User: The target is a helix-turn-helix transcriptional regulator from Bdellovibrionota, possibly a single domain of it.

Target sequence: MKEMRRVLENLLGEDLSSGEVLKGLRINKNLSQDELAELTGIQRTNLSALENDRTPMTSYYAEIFSAVFKVHPSEILYPNGYVKKSDDVLKLEKKAESYFKKMSG

Starting nanobody, numbered sequentially along the chain: QVQLQESGGGLVQAGGSLKLSCTASGLTGIIYNMGWFRQIARKKREFVASIRSLNGKTNYLDSVKGRFIISRDDAKNTLYLQMNSLKPEDTAVYYCAAKDFSFRGGTLSVNLYWGQGTQVTVSS

A model of the two together, with the target as the first chain:
């Protein structure tokens, strides 16, 4: 069934990360980190951190890689189409809900 | 079209070992996750083990930790499952699974592929 298949699909672990997309794109083009660094002007150590998810993918970096690999920046920023909300975002959502309930009074 | 072919199943006595193989062919994207699932008769298919292709991180079902070892040979596009200290409860059809990603016109596509399965039977 479709619901059972979706449950099984999620059991292979975490969703695709922005770092995995970047690394996969680079390897698919047979580029070393040094070559991508030279091409983009991004320091190799920053590329390594991005590929290993030690540094968050930002719109600045995603636009650069979009130009290199001819993919939409949103596909690099949000490879799953939906970003899991952080604790800080969830806390702010609750705070905002309370704030606007007071104002509607 | 990506195809996954398992091999290495068979009949083994309790306490024995088997090594399963799964070879990927027809690659159209970049495989980033591979794993093994099993289906025990009249039960739901359950996760056994997985390995992230790009960083090597592994995950295991609790009941197989320490007995099963997942590994991958990138040069051969082959996934392995070394199964040691086998128990009758491990009797199942074992399925290889893989996830890849690819781009079409700049848009990301993620796909999941399954093999046809290989029977493992552990006798007491």
């Amino acid at each position: 069934m479709k619901e059972m298949r979706r449950v099984l699909e999620n059991l292979l672990g975490e969703d695709l990360s922005s770092g995995e997309v970047l690394k996969g794109l680079r390897i698919n083009k047979n580029l070393s980190q040094d070559e991508l660094a030279e091409l983009t002007g991004i320091q190799r150590t920053n590329l390594s951190a991005l590929e290993n998810d030690r540094t968050p993918m930002t719109s600045y970096y995603a636009e650069i890689f979009s130009a290199v690999f001819k993919v939409h920046p949103s596909e690099i920023l949000y490879p799953n189409g939906y970003v899991k909300k952080s604790d800080d975002v969830l806390k702010l959502e609750k705070k905002a809900e309370s704030y606007f309930k007071k104002m509607s009074g | 079209q990506v195809q996954l072919q398992e091999s290495g199943g068979g009949l083994v006595q309790a306490g024995g070992s088997l090594k399963l193989s799964c070879t990927a062919s027809g690659l159209t994207g970049i495989i980033y996750n591979m794993g093994w699932f099993r289906q025990i008769a009249r039960k739901k298919r359950e996760f056994v083990a997985s390995i992230r292709s790009l960083n090597g991180k592994t995950n295991y079902l609790d009941s197989v930790k320490g007995r099963f070892i997942i590994s991958r040979d990138d040069a051969k596009n082959t996934l392995y499952l070394q199964m040691n200290s086998l128990k009758p409860e491990d009797t199942a059809v074992y399925y290889c699974a893989a996830k890849d990603f690819s781009f079409r016109g700049g848009t990301l596509s993620v796909n999941l592929y399954w093999g046809q399965g290989t029977q493992v039977t552990v006798s007491s």

Model: All structures and effects on binding described here come from computation, not from experiment.

User: What does Y32->I + N33->V + T107->R + L108->D do to the binder?

Model: It ranks far worse, with no reliable binding arrangement predicted. In the starting design, Y32 rests on target L16, N33 hydrogen-bonds to the backbone of target L12, T107 grazes target E75, and L108 lies against target L16, E75 and P79. Aspartate at 108 would put a negative charge beside E75, one possible cause.

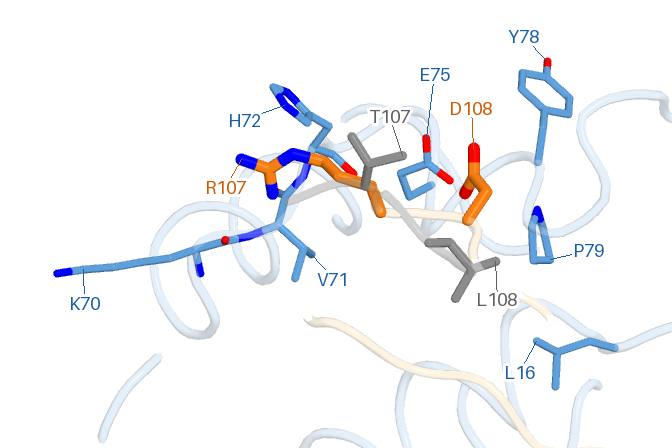
L108->D and T107->R, laid onto the earlier pose near target L16, E75 and P79, with old side chains gray, new ones orange and target residues blue. Dashes in these pictures mark polar contacts in a single prediction; the text follows the consensus of the predictions, so the two can differ.

User: And G35->Y + K99->G?

Model: This is predicted to be strongly deleterious, and the binder's placement becomes uncertain. Binder K99 normally leans on target L12, which G35 just reaches. Removing the lysine's long chain may uncover that leucine, while tyrosine may not fit where glycine sits.

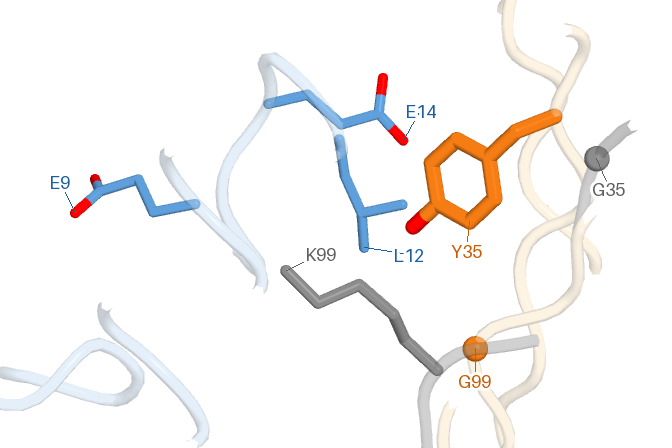
K99->G and G35->Y near target E9, L12 and E14.

User: What about Y32->R + L54->G + L108->M + V110->I?

Model: The variant ranks far worse, without a trustworthy pose. Binder Y32, L108 and, marginally, V110 all meet target L16 in the starting design, while L54 lies against target E20. Altering so much of the cover around L16 may be costly.

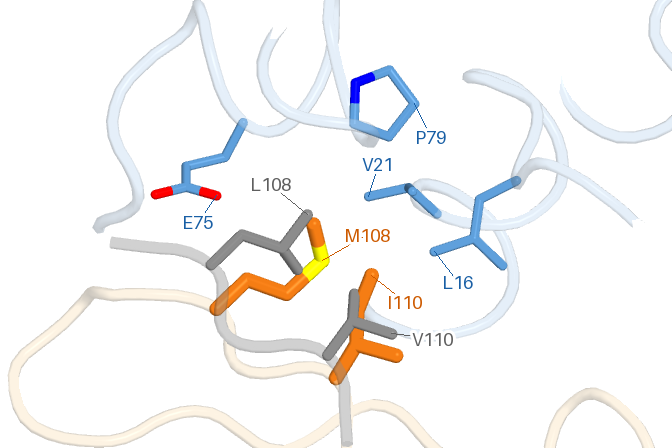
L108->M and V110->I near target L16, V21, E75 and P79.

User: How does Y32->M + L54->N + F101->L + T107->Y fare?

Model: It also ranks far worse, and no dependable complex emerges. The changes remove binder aromatic rings from target L16, V21 and G24, and make the side chain beside target E20 polar. Lost nonpolar contact is a plausible explanation, though there are no new contacts to inspect.

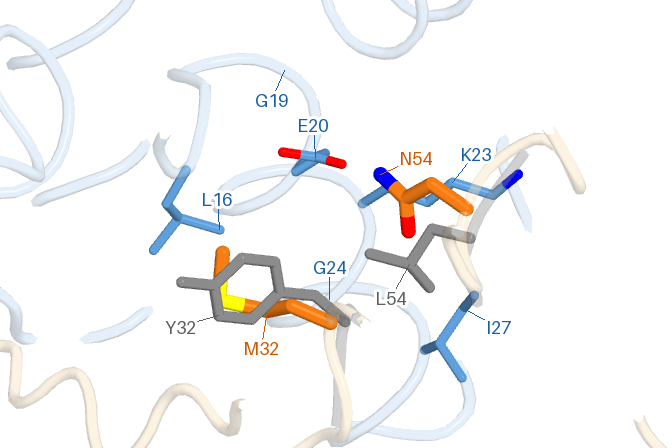
L54->N and Y32->M, laid onto the earlier pose near target L16, E20 and K23.

User: What happens with F101->L + L108->Y?

Model: The pair ranks worse. Binder L101 keeps target L16 but no longer reaches V21 or G24. Y108 adds contact with target V21 and hydrogen-bonds to the backbone of E75 and P79. However, binder F103 leaves target V71 and E75, and binder G106 loses its backbone bond to target H72. The new bonds apparently do not offset this disturbance of CDR3.

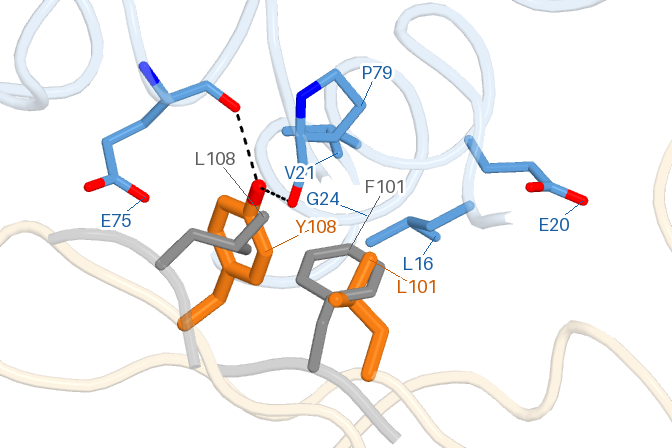
L108->Y and F101->L near target L16, V21, G24, E75 and P79.

User: And N33->Q + L112->M?

Model: The predicted effect is neutral, so the starting design stays. Binder Q33 still touches target L12 but lacks asparagine's hydrogen bond to its backbone, while M112 turns a glancing contact with L12 into a fuller one. Either the effects cancel or that bond matters little.

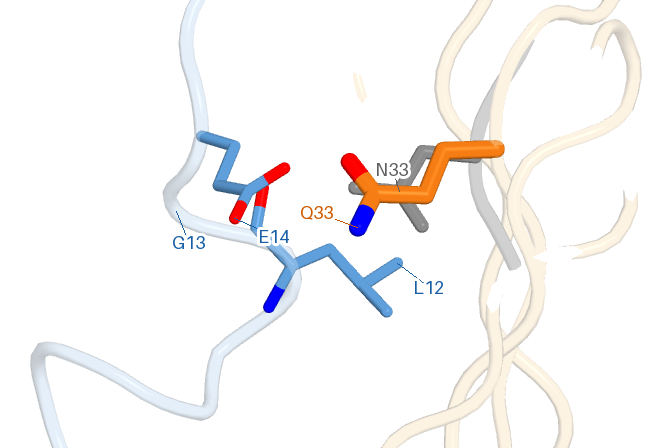
N33->Q near target L12, G13 and E14.

User: What does R52->W + L108->R give?

Model: A far worse rank, with no credible pose. Binder R52 forms a salt bridge with target E20 and hydrogen-bonds to the backbone of E14 and D15, a network tryptophan cannot reproduce. Arginine at 108 might suit target E75, but would also bring a charge against nonpolar L16 and P79.

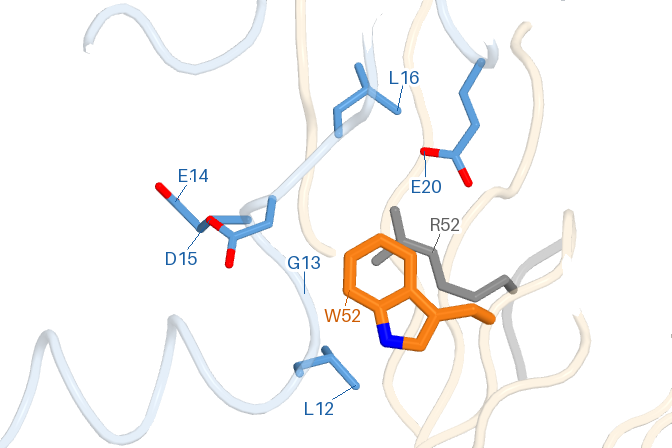
R52->W near target E14, D15, L16 and E20.

User: How about N33->L + T107->L?

Model: This ranks better and becomes the best design so far. Binder L33 gives up the hydrogen bond but lies against both target L12 and E14. L107 settles against target H72 and E75, where threonine only brushed E75. Binder R52 loses its bond to the backbone of target E14. Wider nonpolar contact probably outweighs the lost bonds, since even glutamate offers carbon atoms to lean on. Neither leucine can be credited alone.

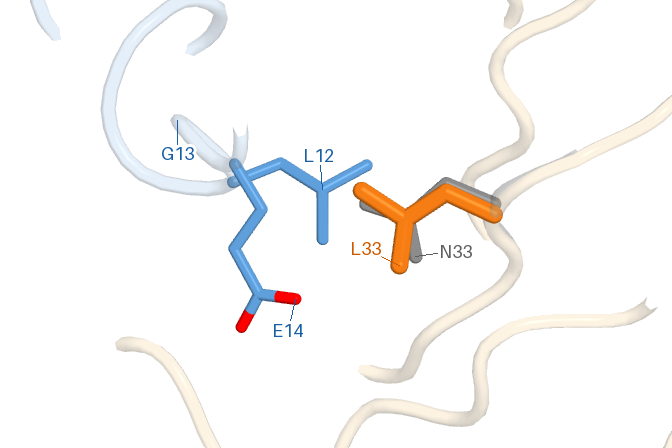
N33->L near target L12, G13 and E14.

User: On that background, what does L33->D + G35->S + S50->D + K99->L do?

Model: It is predicted to be highly deleterious. Binder D33 loses target L12 and E14 and scarcely reaches L11, as does S35. L99 shifts from target L12 to L11, D50 finds no lasting partner, and binder L108 leaves target L16. The added negative charges probably suit neither the leucine patch nor acidic E14.

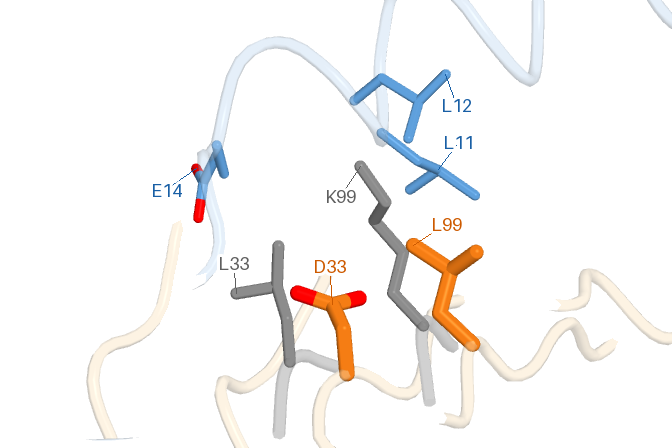
K99->L and L33->D near target L11, L12 and E14.

User: And L33->F + K99->R?

Model: The rank is about the same, and neither change is kept. Binder F33 retains target E14 but loses L12, and R99 only skims L12. The contacts do not explain why this thinner coverage costs so little.

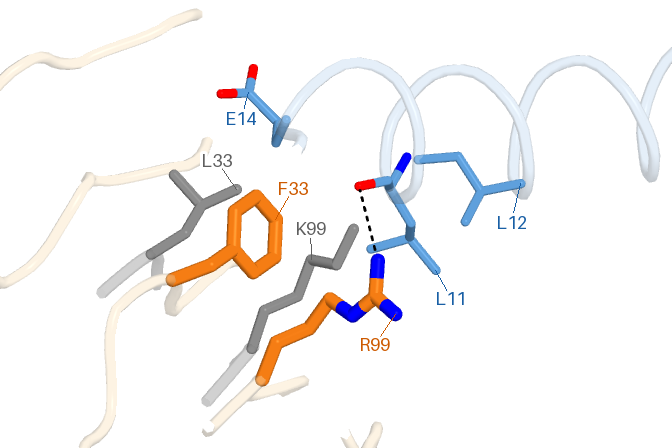
L33->F and K99->R near target L11, L12 and E14.

User: What about I30->P + G35->N + S50->L + R52->I?

Model: It ranks far worse, leaving the complex poorly defined. In the best design so far, binder R52 forms salt bridges with target E14 and E20, which isoleucine cannot do. Proline may also reshape CDR1 where I30 meets target G24 and N28, while the residues at 35 and 50 grow bulkier close to target L12.

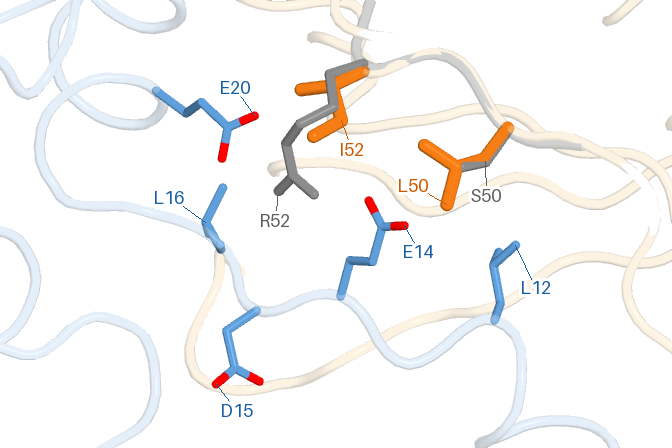
R52->I and S50->L, laid onto the earlier pose near target L12, E14, D15 and E20.

User: How does N59->D + F103->P + L108->D + L112->Q compare?

Model: The prediction is strongly deleterious. Binder P103 keeps only target L25, whereas phenylalanine also reaches V21, V71 and E75. D108 trades nonpolar contacts for a like charge near target E75, and D59 loses the hydrogen bond to target E14. Q112 still meets target E9, but the backbone bond from binder G106 to target H72 disappears. Lost hydrophobic contact and charge repulsion probably both contribute.

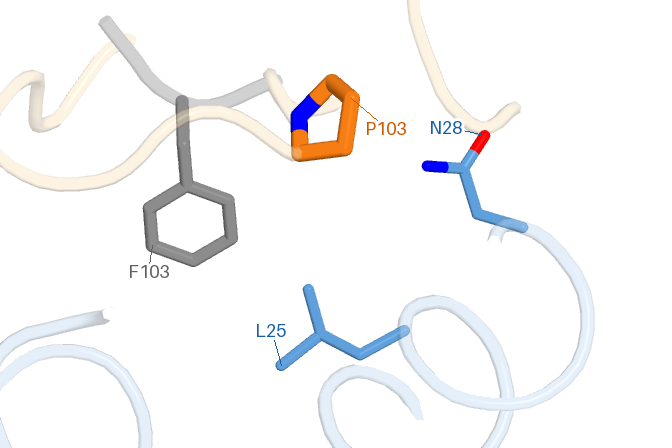
F103->P near target L25 and N28, with the old binder laid onto the new pose.

User: What comes of A97->Y + G106->D?

Model: These changes are predicted to be neutral and are not carried forward. Binder Y97 reaches target L11 and hydrogen-bonds to E14, where alanine only grazes L12. D106 preserves the backbone bond to target H72 and adds contact with V71 and H72. Glycine is apparently not essential there, but extra contacts alone do not ensure a better rank.

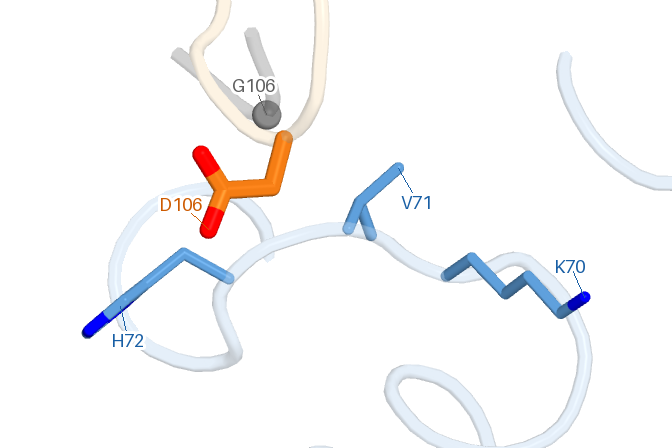
G106->D near target K70, V71 and H72.

User: And R52->G + L108->V?

Model: This variant ranks worse. Binder G52 has no stable contact, so the salt bridges to target E14 and E20 and the backbone bond to D15 are gone. The shorter V108 stays with target E75, bonding through its backbone, but misses L16 and P79. Either loss could explain the decline.

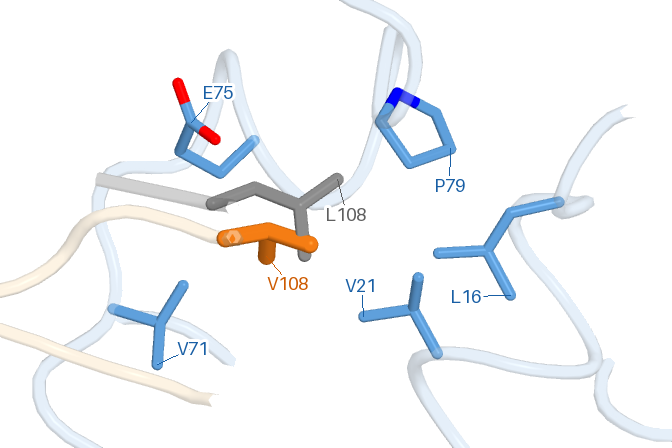
L108->V near target L16, E75 and P79.

User: What does Y32->E + L33->K do?

Model: It ranks far worse. Binder E32 still touches target L16 but places its negative charge near E20. K33 hydrogen-bonds to the backbone of target E14, yet gives up leucine's nonpolar contacts with L12 and E14. Repulsion and poorer coverage are the likely costs.

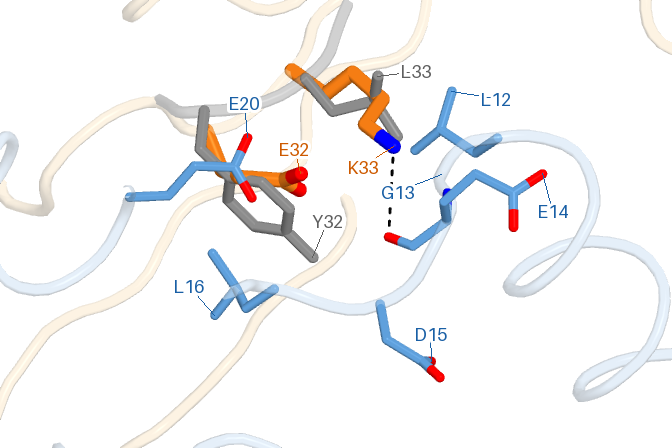
L33->K and Y32->E near target L12, E14, L16 and E20.

User: How about F101->I + L107->T?

Model: A large deleterious effect is predicted. Binder I101 keeps target L16 but loses E20 and V21, and T107 leaves target H72 and hardly reaches E75. As in the variant with F101->L + L108->Y, binder F103 leaves target V71 and E75 and the G106 backbone bond breaks. This recurrence suggests that the ring at 101 helps position the rest of CDR3.

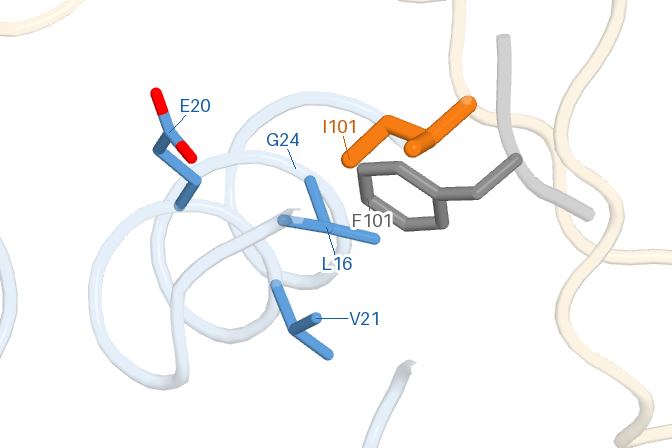
F101->I near target L16, E20, V21 and G24.

User: What happens with I30->V + Y32->W + S102->K + L112->E?

Model: The variant ranks better and is now the best design so far. Binder W32 spreads over target E14, D15 and L16, whereas tyrosine meets only L16. V30 keeps target G24 but loses N28, K102 has no consistent contact, and E112 leaves target E9 to brush N10, L11 and L12. Binder R52, F101 and W114 gain contact with target E20, G24 and L11, respectively. The broader ring is an appealing explanation, but its effect is not isolated.

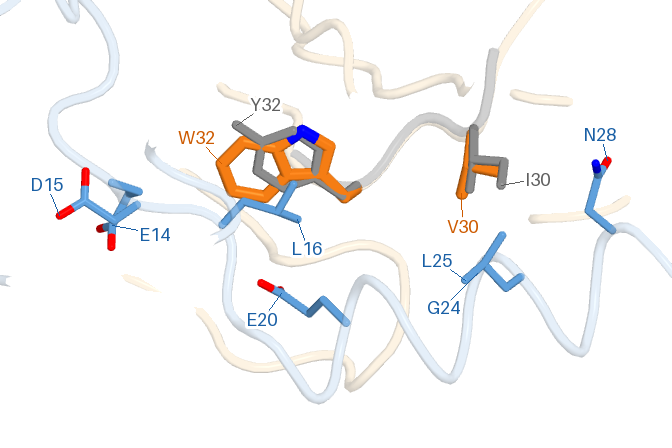
Y32->W and I30->V near target E14, D15, L16, G24 and N28.

User: From there, what does W32->Y + L33->I do?

Model: It ranks worse. Binder Y32 retreats to target L16 alone, and binder R52 loses its snug fit against target E20. I33 touches the same target residues as leucine, L12 and E14. That supports a role for tryptophan, although isoleucine's different branching could also matter.

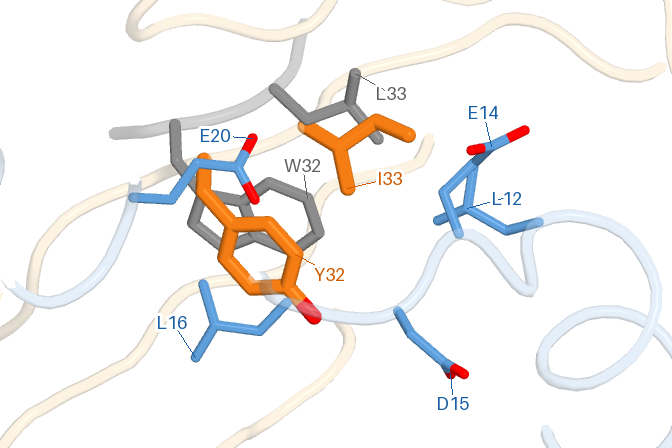
W32->Y and L33->I near target L12, E14, D15 and L16.

User: And L108->Y + V110->I?

Model: The pair is predicted to be deleterious. Binder Y108 hydrogen-bonds to the backbone of target E75 and P79 but leaves L16, which I110 now contacts more fully. Binder L107 loses target H72 and E75, and G106 loses its bond to H72. That bond breaks in both variants with Y108, suggesting that the larger ring displaces the loop.

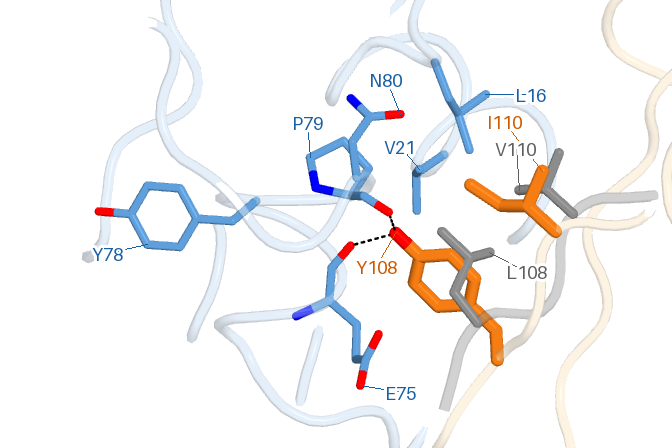
L108->Y and V110->I near target L16, E75 and P79.

User: Which design is best overall?

Model: The one carrying I30->V + Y32->W + N33->L + S102->K + T107->L + L112->E. It ranks far better than the start, and its predicted interface is moderately confident.

Final sequence: QVQLQESGGGLVQAGGSLKLSCTASGLTGVIWLMGWFRQIARKKREFVASIRSLNGKTNYLDSVKGRFIISRDDAKNTLYLQMNSLKPEDTAVYYCAAKDFKFRGGLLSVNEYWGQGTQVTVSS

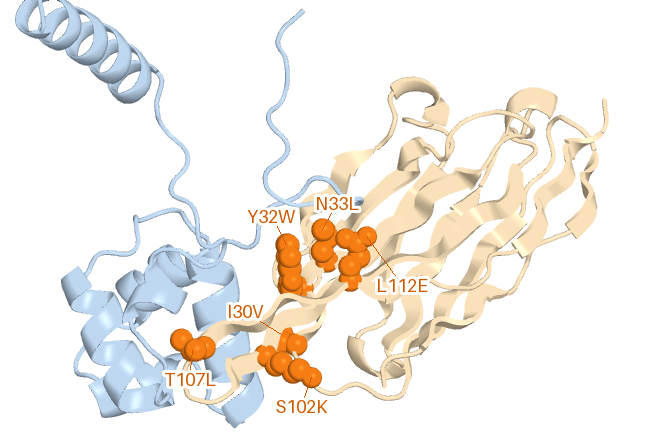
The whole final complex, with the target pale blue, the binder pale orange and side chains that differ from the start as orange spheres.

User: What does this target want from a binder?

Model: The predictions favor broad nonpolar coverage with a few well-placed polar bonds, though every variant combines changes, so individual preferences are inferred.

In CDR3, they favor phenylalanine at binder 101 over target L16, E20, V21 and G24, and at 103 against target V21, L25, V71 and E75. Leucine suits binder 107 beside target H72 and E75, and 108 between target L16, E75 and P79. The loop should keep the backbone bond from binder 106 to target H72.

In CDR1, they favor tryptophan at binder 32 across target E14 to L16, and a hydrophobic residue such as leucine at 33 by target L12 and E14. Binder F37, K99 and W114 complete the cover over target L11 and L12. In CDR2, arginine at 52 complements target E14 and E20, with binder L54 also resting on E20.

The predictions disfavor acidic side chains at binder 32, 33 and 108, near the target's glutamates, as well as smaller residues at 101 or 103, tyrosine at 108, and losing R52. New hydrogen bonds appear to be a poor trade when they displace nonpolar contacts or unseat CDR3.